# Designing a minibinder against a cyanobacterial DNA alkylation repair protein

The target is a DNA alkylation repair protein from Cyanophyceae, or possibly one domain of it. Its site is a largely helical surface, with a hydrophobic patch bordered by charged residues.

Target sequence: MVAECLLEEEDELVQKGCGWMLKAASKSYPDDVFKFVLRYQGQLPRSVVRTAIAKLSDSQRQQVLKHKATSC

Starting binder, 91 residues in four helices: SSFAFLLTFRLLKKLLRAIFKLYSALKRNGKNRLAQEIKEMIVDGPSGDFEEVVEEILEKVSGSDNEEIKEAAREIKESHEEVKEEMEKKQ

Predicted structure:
């Protein structure tokens, strides 16, 4: 459901909005956002991933940037 | 918990859809400059709080007499309240 929404929407507004939503959610659910991005980052634009993880810890951000979701 | 996160994300998606409806309504009604301002707030991403972004969007359209724009703004306000309420339950 969520991943399909992001993959089906190529409009810049919708794509950036999804990153913005994940960034907002990370204030309350940092570990859940971290796990979500780790799992789906191969299917997300690079800019969306950077926005989504902007408020995560440096350790979590580095793990996302080095991890490939499709290899898991 | 993962369940609370998924519910919050669903509510945030609903809010984004409401914002997109406002954007579309503004364009349909010739308010292209205001529509562009809203797009830039999302796309260029203020580093500020999510709540502040939503409140600024609602302020920008608060004076409209247009029914389509007013309805979209109501949906944004309702969706925003749902998100806030759900996020407070996490505590």
């Amino acid at each position: 459901m969520v991943a399909e929404c992001l993959l089906e929407e190529e409009d810049e507004l919708v794509q950036k909005g999804c990153g913005w939503m994940l960034k907002a959610a990370s204030k309350s659910y940092p570990d859940d956002v971290f796990k979500f991005v780790l799992r789906y980052q191969g299917q997300l634009p690079r800019s969306v991933v950077r926005t989504a993880i902007a408020k995560l810890s440096d350790s979590q951000r580095q793990q996302v940037l080095k991890h490939k979701a499709t290899s898991c | 918990s993962s369940f609370a996160f998924l519910l919050t994300f669903r509510l945030l998606k609903k809010l984004l859809r409401a914002i997109f409806k406002l954007y579309s309504a503004l364009k349909r009604n010739g308010k292209n400059r205001l529509a562009q301002e809203i797009k830039e707030m999302i796309v260029d991403g203020p580093s500020g709080d999510f709540e502040e972004v939503v409140e600024e969007i609602l302020e920008k359209v608060s004076g409209s007499d247009n029914e389509e724009i007013k309805e979209a703004a109501r949906e944004i306000k309702e969706s925003h309240e749902e998100v806030k309420e759900e996020m407070e339950k996490k505590q």

Every structure and binding outcome here comes from prediction, and none has been measured in an assay.

The binder's helix 1 initially lies across the target's L13, W20, M21, A25 and Y29. Helices 2 and 3 also reach W20, while helix 4 meets S28 and Y29. Each round edits the binder and compares the result with the best so far, the working design.

## Along helix 1

What's the verdict on A to G at position 4 with R to M at position 17? Favorable: stronger predicted binding, so both enter the working design. Without its methyl group, position 4 only grazes the target's Y29, and position 17 has no lasting contact either way. Elsewhere, the binder's L12, K13 and K39 gain packing on the target's A24, M21 and L13, respectively, though its I42 leaves L13. Perhaps the helix settles differently, but neither edit can be singled out.

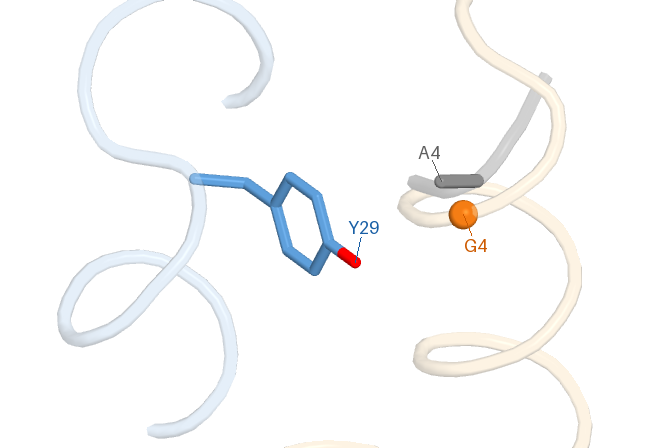
A to G at binder position 4 beside the target's Y29, with the old side chain gray, the new one orange and target residues blue. In every panel, a dashed line is a polar contact in that particular model; the text goes by what most predictions agree on, which may be fewer bonds.

Can you tell whether binding improves with L to I at position 15, L to F at 16, F to W at 20 and Q to E at 91? It is predicted to worsen. The binder's F16 adds contact with the target's W20, but its I15 and I19 lose that ring. The tryptophan at position 20 keeps only the target's L13, giving up D11 and V14, and the binder's tail slips off S28. Larger rings may disturb a close fit.

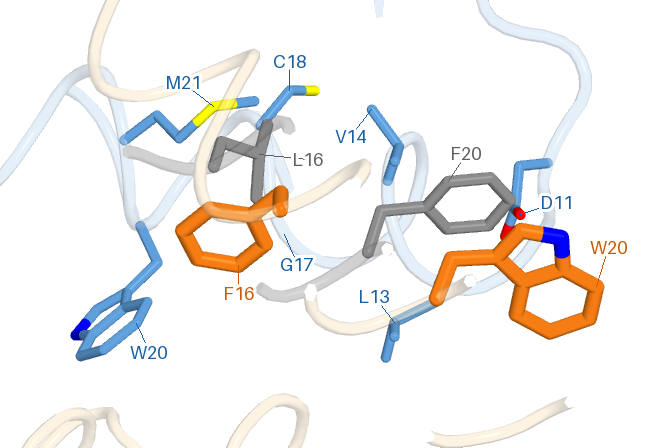
L to F at position 16 and F to W at position 20, with target residues including D11, V14, W20 and M21.

In what direction would F to W at position 9 and P to I at loop position 46 move binding? Downward, the prediction says. The binder's W9 keeps the target's M21 and L22 but loses M1, and position 46 gives up a faint contact with the target's K23. The binder's K13 also leaves M21, so the bulkier ring may be displacing its neighbors.

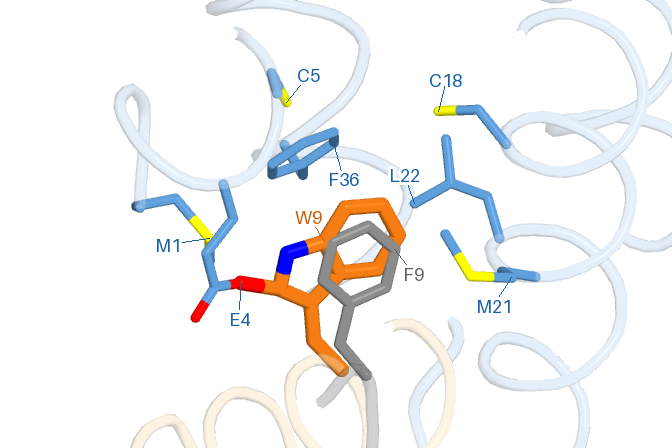
F to W at position 9 near the target's M1, M21 and L22.

True or false: binding strengthens with F to E at position 5, L to F at 12 and M to K at 87. False; predicted binding is far weaker, and no reliable bound arrangement emerges. In the working design, F5 nestles among the target's A25, Y29, D32, V33 and F36, L12 covers M21, A24 and A25, and M87, in helix 4, rests on K27. The edits could put like charges beside both D32 and K27 while crowding the patch between them.

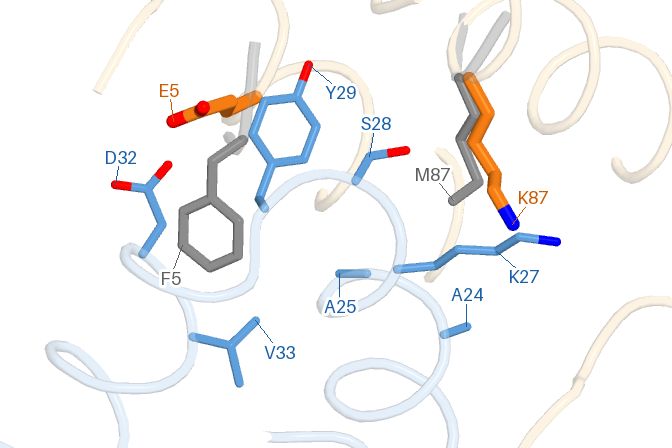
F to E at position 5 and M to K at position 87, laid onto the earlier design's pose near the target's K27, Y29 and D32.

How should we judge F to Y at position 5, I to L at 19, Y to K at 23 and I to L at 42? Very unfavorably: computed binding falls steeply, with no dependable placement on the target. The binder's I19 and I42 ordinarily touch the target's W20, and its Y23 covers L13. Tyrosine may bring an unwelcome hydroxyl into the pocket around position 5, but the other edits could matter as much.

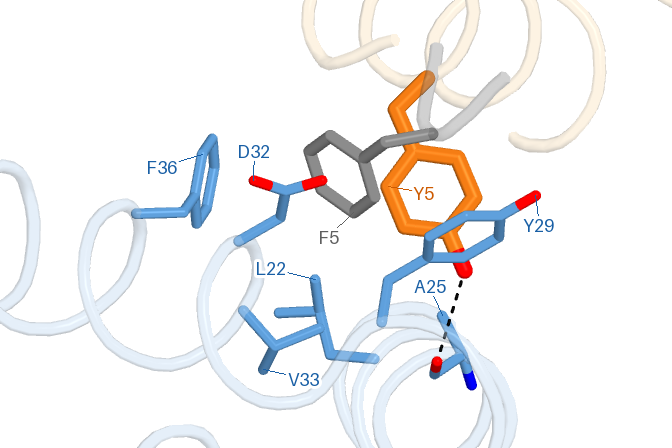
F to Y at position 5 among the target's A25, Y29, D32, V33 and F36.

## Where helices 1, 2 and 3 meet the target

Does binding improve or worsen with L to M at position 12, K to V at 39 and I to T at 42? The model says it worsens. The binder's M12 keeps leucine's partners, and T42 still touches the target's W20, though with a more polar side chain. Valine at 39 retains the target's L13 but cannot form lysine's salt bridge to E12. That lost charge pair is a plausible cost.

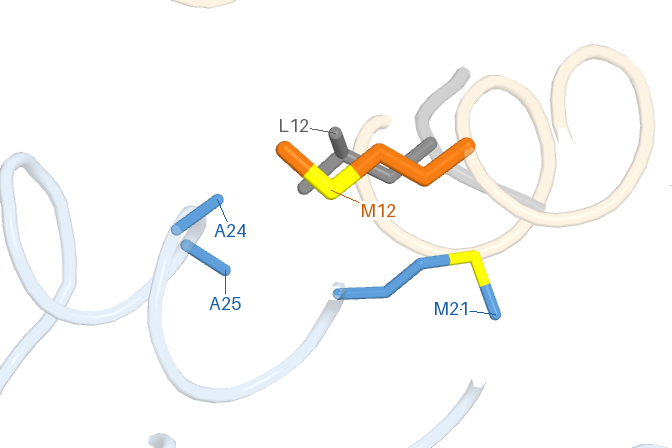
L to M at position 12 against the target's M21, A24 and A25.

Which way does binding go with K to H at position 13, M to L at 41, I to V at 42 and V to D at 53? Upward in the prediction, and all four are carried forward. The binder's H13 keeps the target's M21 and adds a hydrogen bond to E4. Its V42 stays on the target's W20, L41 brushes that ring, and D53, in helix 3, both packs and hydrogen-bonds there. The binder's Y23 also gains a hydrogen bond to the target's D11. Tryptophan's ring NH suits an acceptor such as aspartate, so polar contacts around preserved packing may explain the gain.

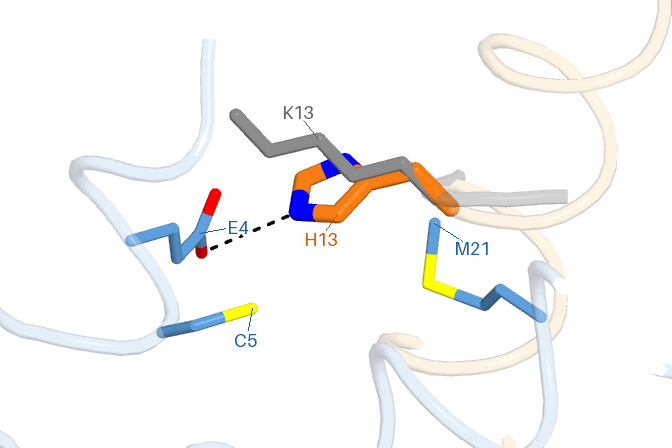
K to H at position 13 near the target's E4, C5 and M21.

True or false: F to P at position 5, L to I at 12 and V to A at 43 strengthen binding. False; it is expected to be much weaker, and the model cannot place the binder with confidence. Proline removes the ring lying against the target's Y29 and can distort a helix. Isoleucine reshapes the contact over M21, and alanine offers less to E12 and K16. Any of these could contribute.

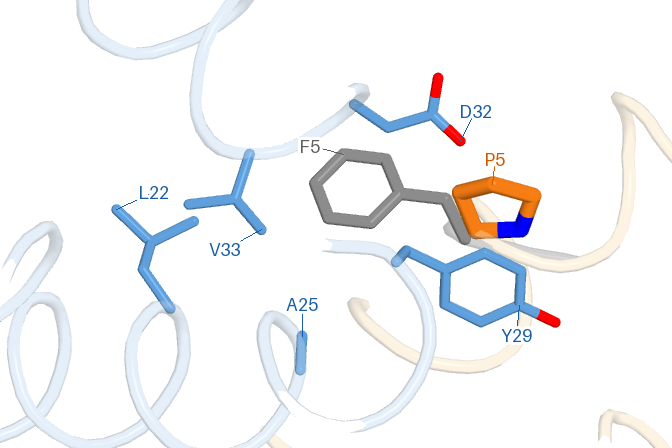
F to P at position 5 near the target's A25, Y29 and V33.

## The chain ends and the loop after helix 2

What's the verdict on S to R at position 1, M to P at 87 and K to F at 90? Unfavorable: much weaker predicted binding. The binder's R1 only skims the target's Y29 and D32. Its K90 packs against S28 and Y29, whereas F90 merely grazes Y29, and proline at 87 may disrupt helix 4. Far away, the binder's Y23 loses the target's D11, suggesting that the whole binder shifts.

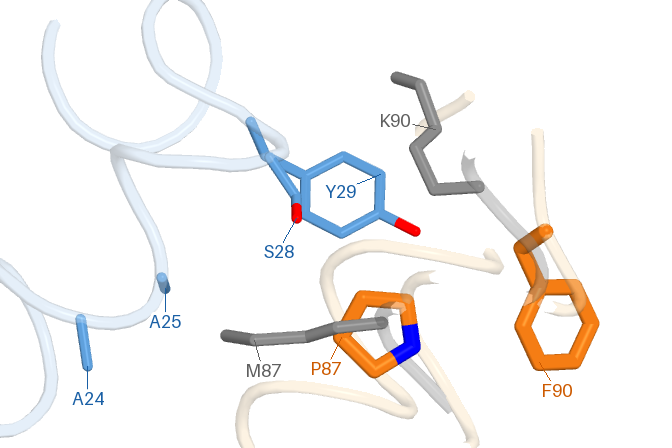
M to P at position 87 and K to F at position 90 near the target's S28 and Y29.

Is binding helped or hurt by S to R at position 1, P to G at 46 and G to A at 48? Hurt, by the prediction. The binder's R1 finds no steady partner, and G46 makes only glancing contacts. Position 48 loses its backbone hydrogen bond to the target's K23. The binder's S47 takes up K23 but releases K55, and its D49 loses a salt bridge to K27. Moving the flexible glycine probably reshapes the loop.

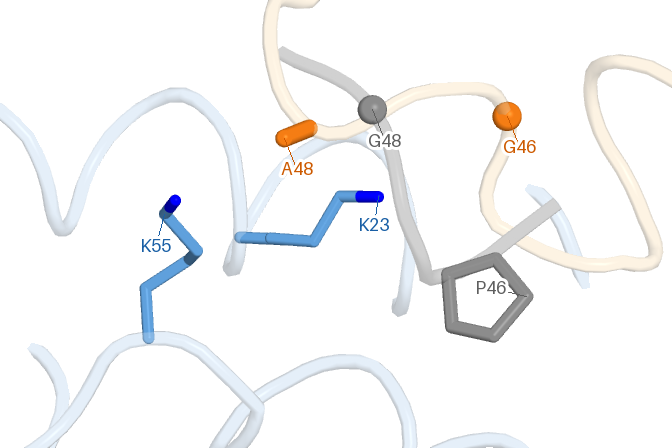
G to A at position 48 and P to G at position 46 near the target's K23 and K55.

## Helix 1 and its neighbors

Where would L to W at position 12, L to H at 15 and L to Q at 16 send binding? Sharply downward in the model, which finds no convincing complex. These leucines cover the target's L13, G17, W20, M21, A24 and A25. Such a nonpolar surface likely suits histidine and glutamine poorly, and tryptophan may be too large for position 12.

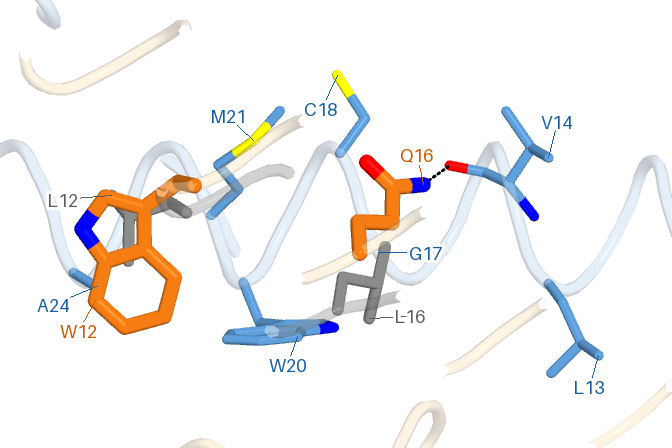
L to Q at position 16 and L to W at position 12 near the target's G17, W20, M21 and A24.

True or false: L to D at position 16 with V to A at 43 strengthens binding. False; computed binding is far weaker. The binder's D16 still faces the target's G17 and M21 but loses L13, while A43 keeps K16 and loses E12. The binder's Y23 and K39 both let go of the target's D11. Burying a charge against nonpolar residues is a likely penalty, though the alanine may share the blame.

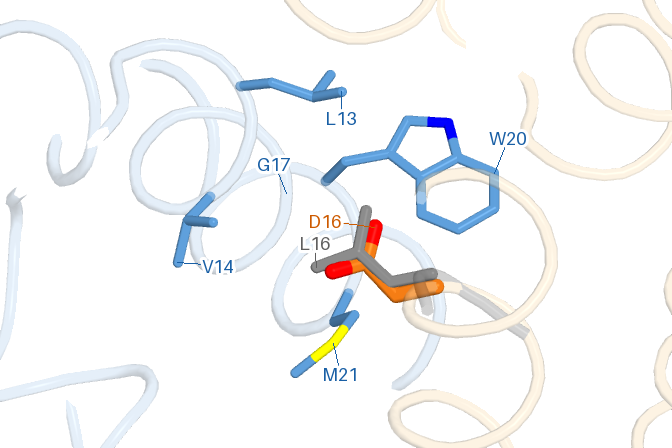
L to D at position 16 near the target's L13, G17 and M21.

What do we make of F to M at position 9, E to S at 40 and P to I at 46? They are favorable: predicted binding is stronger, and all three join the working design. The binder's M9 keeps the target's M21 and L22, and its T8 gains A25. Position 40 stays out of contact, while I46 makes a backbone hydrogen bond to the target's K23. The same isoleucine fared worse alongside W9, which hints that flexible methionine fits position 9 better, although S40 is also new.

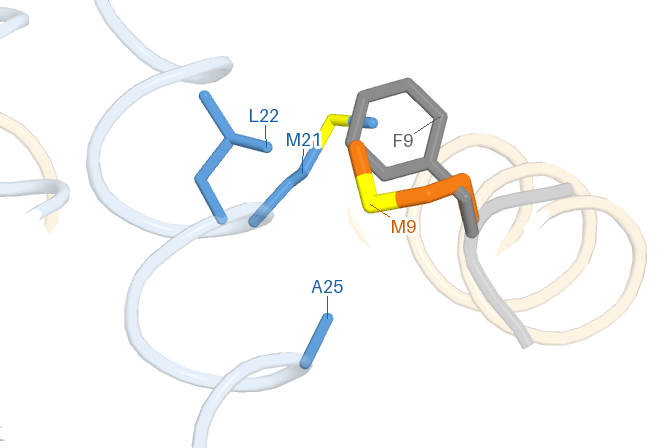
F to M at position 9 near the target's M21, L22 and A25.

Can you tell how binding responds to F to H at position 5, F to T at 20 and M to L at 87? It worsens greatly in the prediction. The binder's H5 hydrogen-bonds to the target's D32 but abandons A25 and V33. Its T20 trades D11 and V14 for E10, L87 keeps only a slight touch on S28, and M9 comes off M21 and L22. A new hydrogen bond apparently cannot repay so much lost packing.

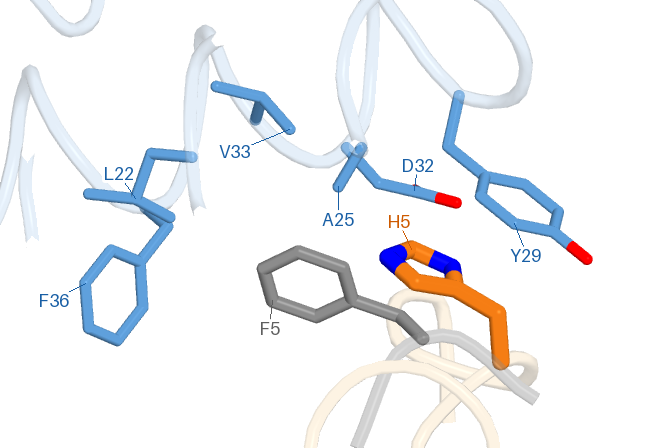
F to H at position 5 among the target's A25, Y29, D32 and V33.

## The loop and helix 3

In what direction does binding move with K to V at position 39, S to W at 47, E to Y at 51 and V to F at 54? Far downward, as modelled. Position 39 loses its salt bridge, now with the target's D11, and position 47 its backbone hydrogen bond to K55. Positions 51 and 54 part from the target's K27 and W20. None of the new rings finds steady contact, so their bulk seems to buy nothing.

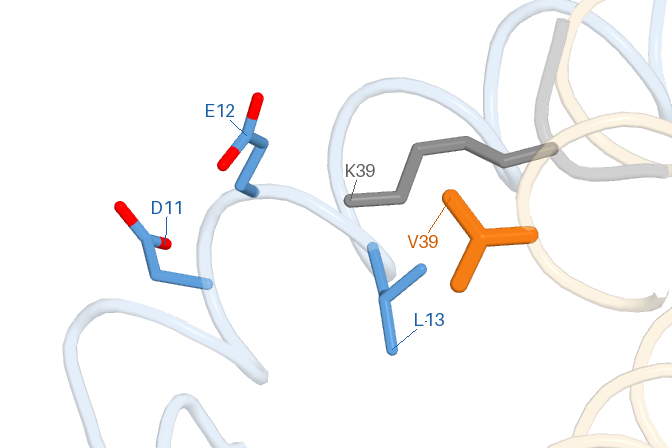
K to V at position 39 near the target's D11, E12 and L13.

True or false: L to K at position 11, S to D at 47 and F to L at 50 strengthen binding. True; predicted binding improves, and the edits are kept. Position 11 remains clear of the target. The binder's D47 preserves the backbone bond to K55, and L50 covers the target's W20 and A24 as phenylalanine does. The binder's D53 gains a salt bridge to the target's K23, although I46 loses its bond there and T8 and V54 lose packing. Added negative charge near these lysines may help, but no edit is isolated.

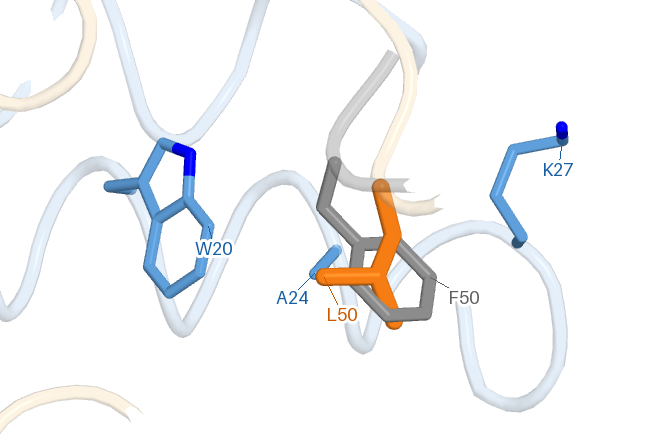
F to L at position 50 near the target's W20, A24 and K27.

## The whole interface

That round yields the best design overall, with a confidently modelled interface and predicted binding far better than at the start. It carries G4, M9, K11, H13, M17, S40, L41, V42, I46, D47, L50 and D53.

Final binder sequence: SSFGFLLTMRKLHKLLMAIFKLYSALKRNGKNRLAQEIKSLVVDGIDGDLEEDVEEILEKVSGSDNEEIKEAAREIKESHEEVKEEMEKKQ

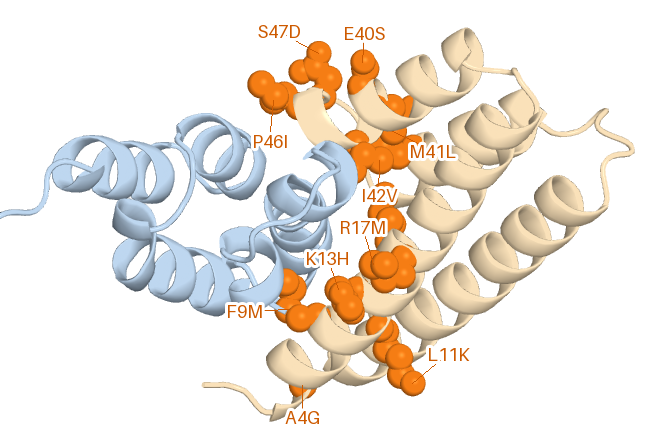
The final complex, with the target pale blue, the binder pale orange and side chains that differ from the start as orange spheres.

What does this target want from a binder? Because the edits come in groups, each preference is an inference. The predictions favor a nonpolar stripe on helix 1: phenylalanine at 5 against the target's Y29 and V33, methionine at 9 and leucines at 12 and 16 around M21, and phenylalanine at 20 against V14. Around the target's W20, they favor aliphatic side chains at binder positions 15, 19, 42 and 50, with aspartate at 53 pairing with both that ring and the target's K23.

At the edges, they favor the binder's Y23 and K39 facing the target's D11, V43 against E12 and K16, a loop with G48 whose backbone reaches the target's K23 and K55, and M87 and K90 beside S28. They weigh against polar or charged replacements in the stripe, bulkier rings where the fit is already close, and proline in the contacting helices.